A histidine that closes the heme-binding CXXCH motif marks the site studied here on cytochrome c from Alphaproteobacteria. The binder was an antibody Fv, and its mutations were tested in successive candidates, each built on the running best. All structures and effects came from computed predictions of the interface, not from experiment.

Target: MLAVQRGETIVQTYCSQCHAVGKTGSSPLSAAPPLRDLHKRYPVEHLEEAFAEGIYTGHPEMPRFEFEPDQIDDLIAYLKSLE

Starting Fv: VH: EVQLVESGAEVVKPGASVKMSCKASGYTFTLYFMHWIKQTPGQGLEWIGAIDPYDGKTSYTQKFKVKATLTSDKSSSTAYMQLSSLTSEDSAVYFCARSSPILAFLFDYWGQGTSVTVSS VL: DIVMTQSPASLTVSLGQRATISCRASKSDPNSPIDFLHWYQQRPGQPPKLLIYLVSNLVSGVPARFNGSGSGTDFTLNIHPVEEEDAATYYCQHLQGASVTFGSGTKLEIK

Here is the predicted structure of the unmutated complex.
């Protein structure tokens, strides 16, 4: 429960400029899928890899974006709650 | 290793069209947005638009909605941009750039650029 | 649309000194708890490279002599001490409501 609530805050803060972040609504960026639809593309757990590492060289990827491991866990918990 | 390799320089006449490509490797093409950015000589950068290769949906800046057409080919991991009705104002370097599926506007990898020169 | 005003358009800095680059947005988003402001470095003949994201976060591998700061409408990139390899054009990028705007660029030369 707290992980889902913290995850909701994370997506509202970082993703809502481009994505629909809740159970309803359309994305501000028309090309961007609503977050509730991400599971149709790939398992939600694979997003953990994308957030934690860009590519194994340590390049400036989303993980450098300030998401700590516990933030990634909270984010994943929220995304699962939208399924 | 992630790479974006763009097609070569173009010298074209006013009124023509040009189609450039951006071939991606080192990652799953359909999981990331592909963007196109214009750099005018001696000026700044302008975002043109983006395509989601998963389903082909596009978004454009209003200025480029008529000028640019973005497409992609999943089987070759290649994104394309076509520019139509070219004028001298379209002479620029055009970059493709990738962004993550979540934070759509952090451009972590860029192509080397395609130079387009519109000359009479 | 947001207009990003970047200043100065160019500057020349002695090796080892401080370079200060300013980026100003024409408006801010009062409903956003963070500023989506990023800095890119473009060396001659190369594509831009992401340097700093979300105002002040250094991309992995970027030297600590780079520092981003600011909030609201006023943002700053500082480079101290300046090294020869820092000769480049620097761009800020702002995002608000799926609207992406780059600054006009600042060319840094080292003497």

Binder residues are prefixed HC (heavy chain) or LC (light chain), and unprefixed residues belong to the target. Numbering is sequential along each chain and follows no antibody scheme. In the starting model, CDR-H2 met Arg41 and the Leu29–Ala31 loop, CDR-H3 lay against His19 and several hydrophobic side chains, and the LC contacted Thr13, Tyr14 and Gln17.

The first candidate combined HC T30S + HC D108A + HC Y109F + LC I34T. LC Ile34 had packed against Thr13 and Tyr14, HC Tyr109 had grazed Thr57, and the other two had made no lasting contact. It was expected to be a weaker binder. No reliable pose emerged, so lost hydrophobic packing at LC 34 was only a possible cause.

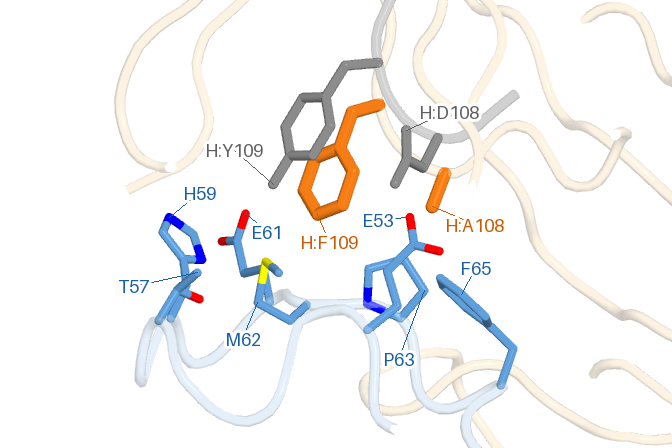
HC Y109F and HC D108A near Glu53, Thr57 and Pro63, with old side chains gray, new ones orange and target residues blue. Dashes in these pictures mark polar contacts in a single prediction; the description keeps to bonds found in a majority of the models.

LC L95K replaced a CDR-L3 leucine that rested on Gln17. The prediction was for a weaker binder. Its placement was uncertain, but a charged amine may have been poorly accommodated against this uncharged part of the target.

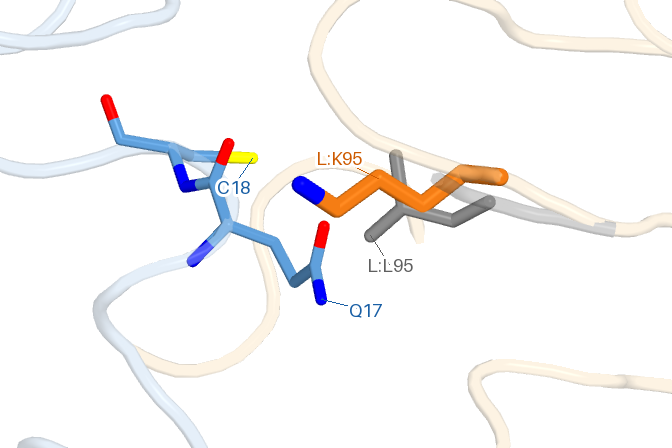
LC L95K beside Gln17 and Cys18, overlaid on the earlier pose.

HC L103F + LC P33F + LC Y53L + LC L95Y altered four contact residues. HC Leu103 had touched Tyr14 and Phe65, LC Pro33 Thr13, and LC Leu95 Gln17, while framework LC Tyr53 had packed on Arg64 and Phe65 and hydrogen-bonded to their backbone. A weaker binder was expected, and no dependable pose was found. Leucine could not supply those hydrogen bonds, though three added rings might also have crowded the interface.

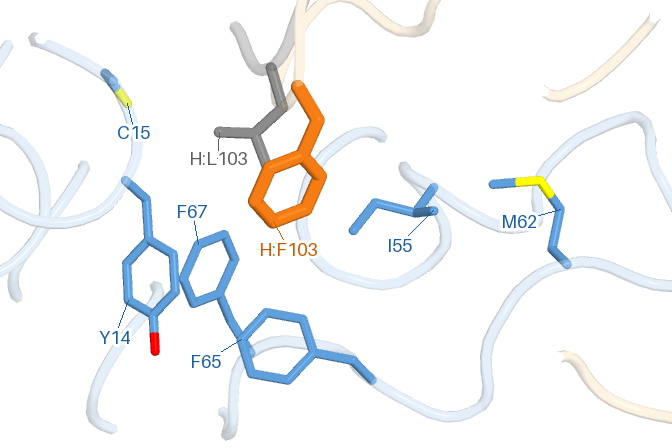
HC L103F among Tyr14, Met62, Phe65 and Phe67.

In HC Y54D + HC P101I + HC L106S + LC A98L, the original HC Tyr54 had lain on Arg41 and HC Pro101 had formed a backbone hydrogen bond with His19. LC Ala98 had bonded to the Gln17 backbone and touched Pro28 and Leu29, and HC Leu106 had lacked a stable contact. This candidate was expected to bind more weakly. With its pose unresolved, no one mutation could be blamed.

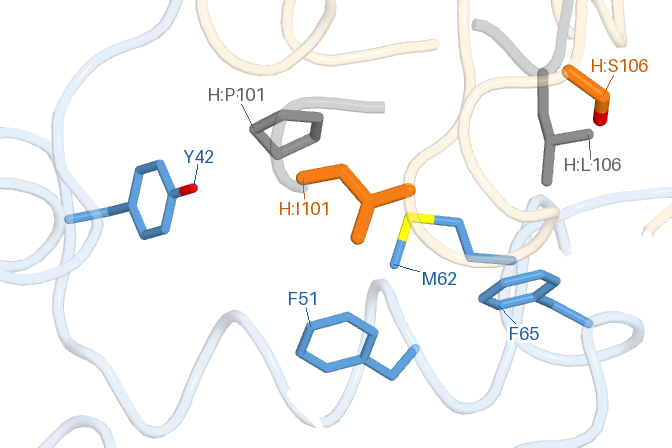
HC P101I and HC L106S near Tyr42, Phe51 and Phe65, overlaid on the earlier pose.

HC P101F changed only the CDR-H3 proline whose backbone bonded to His19. The result was expected to be a stronger binder and became the running best. HC Phe101 kept the bond and packed against His19 and Pro33, while HC Phe33 gained contact with His19 and HC Tyr54 with Tyr42. The ring probably filled space that proline had left open.

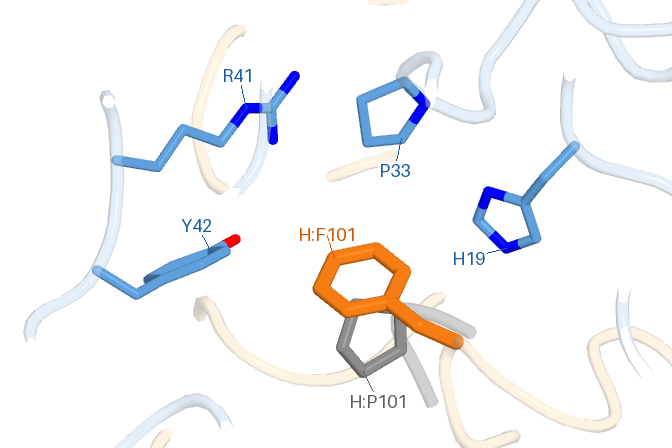
HC P101F with His19, Pro33, Arg41 and Tyr42.

HC F105Y added a hydroxyl to a CDR-H3 ring lying against Cys18 and Leu29. Predicted binding was weaker. Both contacts persisted, and HC Tyr32 gained a hydrogen bond to the Gly54 backbone, so the contacts alone did not explain the loss. The hydroxyl may have lacked a partner on this nonpolar patch.

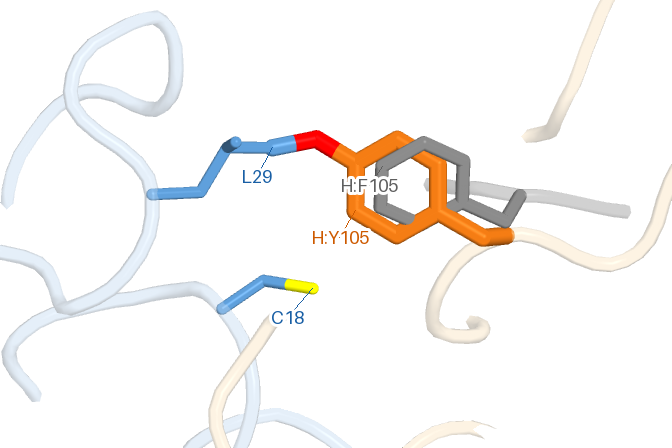
HC F105Y against Cys18 and Leu29.

Next came HC D108K + HC Y109V + LC D29S + LC F36L. In the running best, HC Asp108 sat near the like-charged Glu53, HC Tyr109 packed on Tyr56, LC Asp29 hydrogen-bonded to Gln17, and LC Phe36 covered Tyr14 and Gln17. A much weaker binder was expected, with no trustworthy pose. Any benefit of reversing the charge may have been outweighed by shrinking three contact residues.

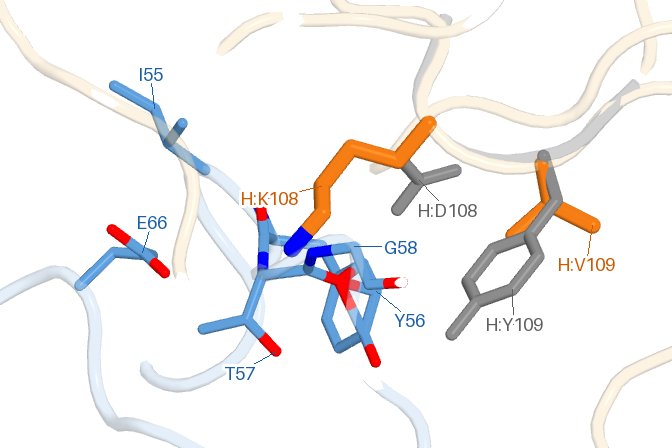
HC D108K and HC Y109V near Ile55, Tyr56 and Glu66, overlaid on the earlier pose.

HC F33Y + HC S100I + LC I34V + LC L54H followed. HC Phe33 had contacted His19, Ala32 and Pro33, HC Ser100 had brushed Glu53, LC Ile34 had touched Thr13 and Tyr14, and LC Leu54 had touched Tyr14. The combination was expected to be a weaker binder. HC Tyr33 shifted to Ala31 and Ala32, HC Ile100 hardly reached Ala50, LC Val34 kept both partners, and LC His54 added Phe65. These modest rearrangements pointed to no clear cause.

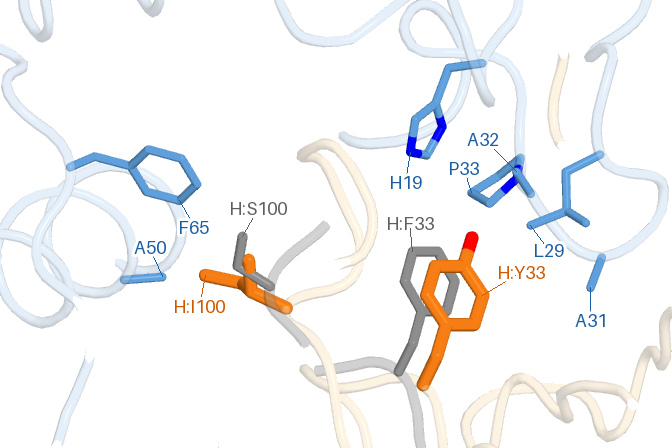
HC F33Y and HC S100I with His19, Ala31, Ala32, Pro33 and Alanine 50.

HC S100P was tested alone at the CDR-H3 serine that skimmed Glu53. Expected binding was essentially unchanged, and serine was retained. Proline made no persistent contact, suggesting that the serine had contributed little.

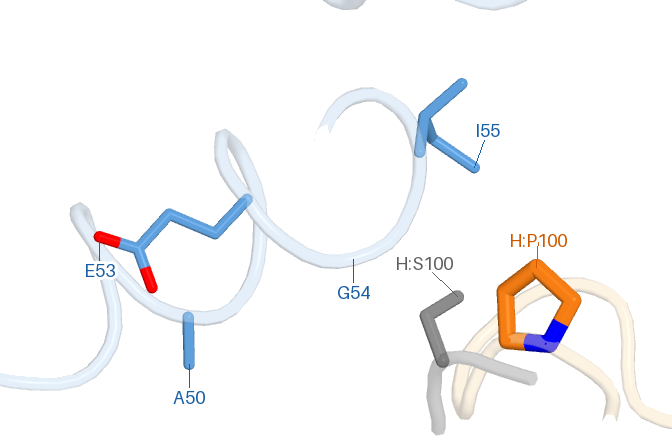
HC S100P near Ala50, Glu53 and Gly54.

HC Y54F + HC L103F + HC D108V + LC A98S changed the tyrosine on Arg41 and Tyr42, the leucine on Tyr14, the aspartate near Glu53, and the alanine beside Gln17, Pro28 and Leu29. The model indicated a weaker binder. HC Phe103 added Phe65, LC Ser98 added a hydrogen bond to the Pro28 backbone, and HC Val108 had no stable partner. However, HC Phe54 and HC Thr30 lost Tyr42, and HC Phe33 and HC Phe101 no longer packed on His19, which may have outweighed the gains.

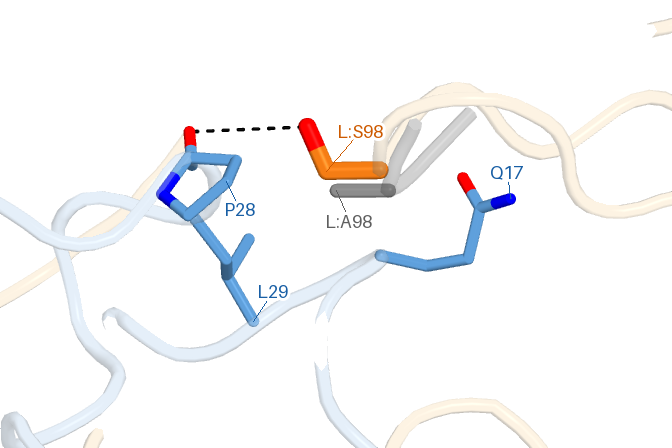
LC A98S with Gln17, Pro28 and Leu29.

LC I34R exchanged the CDR-L1 isoleucine on Thr13 and Tyr14 for a long, charged residue. This was expected to make a weaker binder. Arginine kept both contacts and hydrogen-bonded to Tyr14, but LC Phe36 lost its packing on that ring. New hydrogen bonds, here and elsewhere, apparently did not compensate for the disturbed hydrophobic cover.

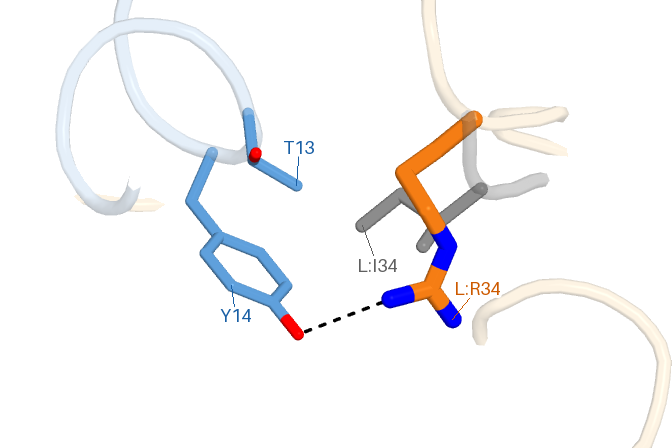
LC I34R against Thr13 and Tyr14.

HC Y54F + HC S100E + LC F36P + LC Q96Y involved two packing residues, HC Tyr54 on Arg41 and Tyr42 and LC Phe36 on Tyr14 and Gln17. HC Ser100 and LC Gln96 had only grazed Glu53 and Gln17, respectively. The candidate was expected to be a far weaker binder and could not be placed reliably. Removing the LC ring and putting an acid near Glu53 were both plausible causes.

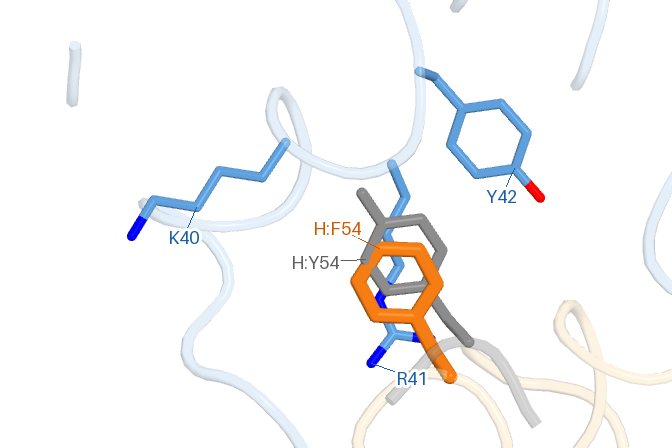
HC Y54F beside Lys40, Arg41 and Tyr42.

Another candidate carried HC F33L + HC Y54W + HC D108V + LC V100A. HC Phe33 had met His19, Ala32 and Pro33, HC Tyr54 had met Arg41 and Tyr42, HC Asp108 had faced Glu53, and LC Val100 had no regular partner. It was expected to be a much stronger binder, and all four mutations entered the running best.

HC Leu33 settled on Ala31 and Ala32, HC Trp54 covered Arg41 and Tyr42, HC Val108 packed on Pro63, and LC Ala100 remained out of contact. HC Phe101 left His19 and gained Leu47 and Ala50. The broader indole, relief of charge repulsion and resettled CDR-H3 could all have helped. None was isolated, and HC D108V had already appeared in a candidate predicted to be weaker.

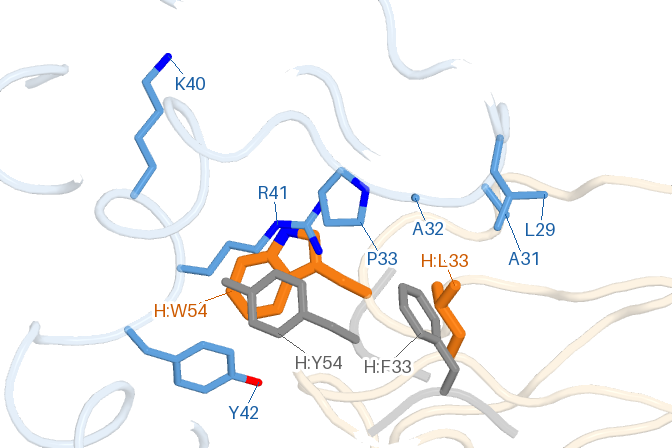
HC F33L and HC Y54W with Ala31, Ala32, Arg41 and Tyr42.

HC D52Y + HC W54F + LC L95G + LC A98S replaced an aspartate salt-bridged to Arg41, the tryptophan on Arg41 and Tyr42, the leucine on Gln17 and Cys18, and the alanine on Pro28 and Leu29. An equally strong binder was expected, roughly, and the running best stood. HC Tyr52 packed on Pro33 and hydrogen-bonded to Tyr42, and HC Phe54 kept both partners, while the two LC positions lost most of their contact. Gains and losses may have cancelled.

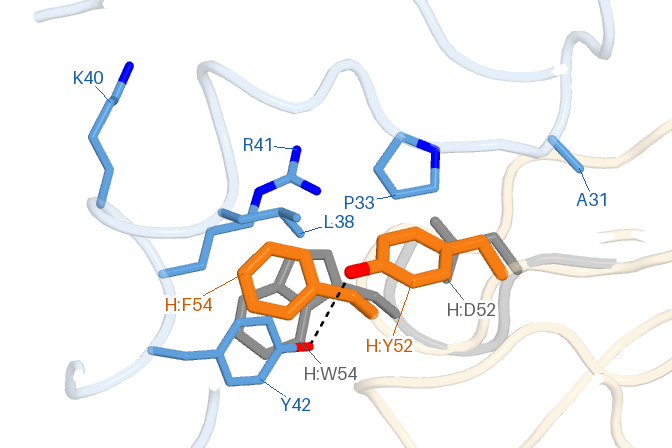
HC D52Y and HC W54F with Pro33, Arg41 and Tyr42.

HC F105M substituted a flexible side chain for the ring on Cys18 and Leu29. Predicted binding stayed about the same, so phenylalanine remained. Methionine held both contacts. Together with the tyrosine result, this suggested that nonpolar character mattered more here than aromaticity.

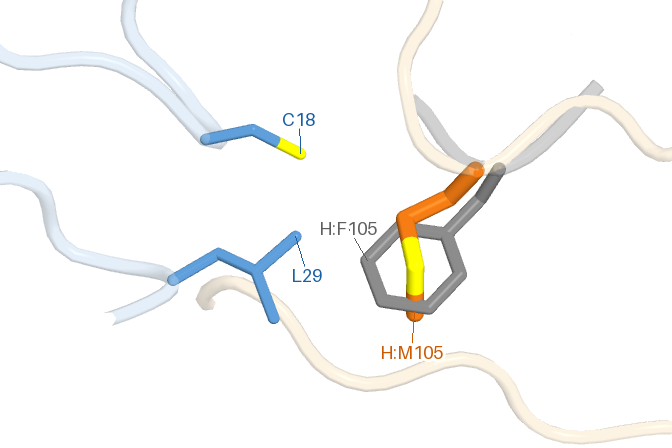
HC F105M against Cys18 and Leu29.

HC S59R enlarged a CDR-H2 serine that touched Leu29 and hydrogen-bonded to the Ser30 side chain and the backbone of Ser30 and Ala31. The candidate was expected to be a far weaker binder. Arginine kept Leu29 and reached the Pro28 backbone, but the serine's bonds vanished and HC Leu33 lost Ala31. A short hydroxyl side chain probably suited this close approach to the loop.

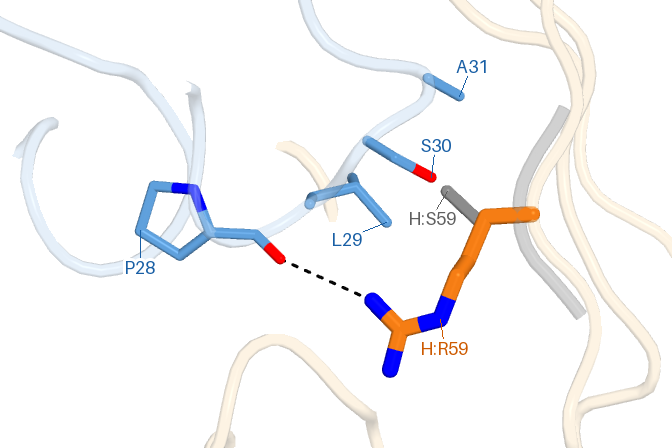
HC S59R along Pro28, Leu29, Ser30 and Ala31.

HC W54E + HC T58D + HC S59L + LC V59K changed the same serine, the neighboring threonine whose backbone bonded to Ser30, the tryptophan on Arg41 and Tyr42, and a valine on Pro63. Much weaker binding was expected, and the pose was indeterminate. Leucine could not reproduce the serine's side-chain hydrogen bonds, although the three new charges may also have contributed.

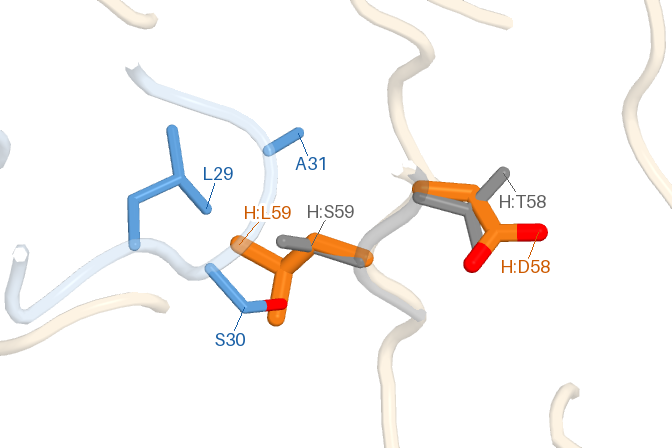
HC S59L and HC T58D near Leu29, Ser30 and Ala31, overlaid on the earlier pose.

The best design overall carried HC F33L + HC Y54W + HC P101F + HC D108V + LC V100A. It had a confidently modelled interface and was expected to be a much stronger binder than the starting Fv.

Final Fv: VH: EVQLVESGAEVVKPGASVKMSCKASGYTFTLYLMHWIKQTPGQGLEWIGAIDPWDGKTSYTQKFKVKATLTSDKSSSTAYMQLSSLTSEDSAVYFCARSSFILAFLFVYWGQGTSVTVSS VL: DIVMTQSPASLTVSLGQRATISCRASKSDPNSPIDFLHWYQQRPGQPPKLLIYLVSNLVSGVPARFNGSGSGTDFTLNIHPVEEEDAATYYCQHLQGASATFGSGTKLEIK

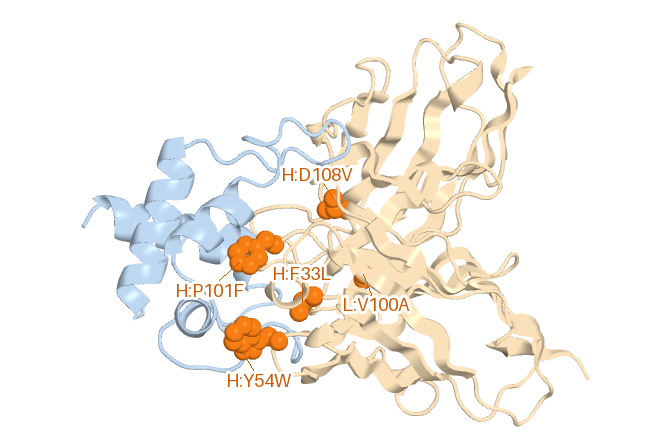
The final complex, with the target pale blue, the binder pale orange and mutated side chains as orange spheres.

For this target, the predictions favored a hydrophobic CDR-H3. Phenylalanine at HC 101 lay on Leu47, Ala50 and Phe51, HC Ile102 and HC Leu103 covered Phe65 and its neighbors, and either phenylalanine or methionine at HC 105 suited Cys18 and Leu29. Around Arg41 and Tyr42, the best design used an aromatic residue at HC 54 and salt bridges from HC Asp52 and HC Asp55, although the first bridge was replaceable in one combination. The Leu29–Ala31 loop favored a small hydrogen-bonding serine at HC 59, and Tyr14 favored nonpolar cover from LC Ile34 and LC Phe36. Leucine at HC 33 and valine at HC 108, against Pro63, were supported only as part of a group.

The predictions disfavored long side chains at HC 59, a hydroxyl at HC 105, and positive charge at LC 34 or LC 95. Acids at HC 54 appeared only in combinations expected to bind more weakly. Extra hydrogen bonds did not by themselves improve predicted binding when existing packing was disturbed.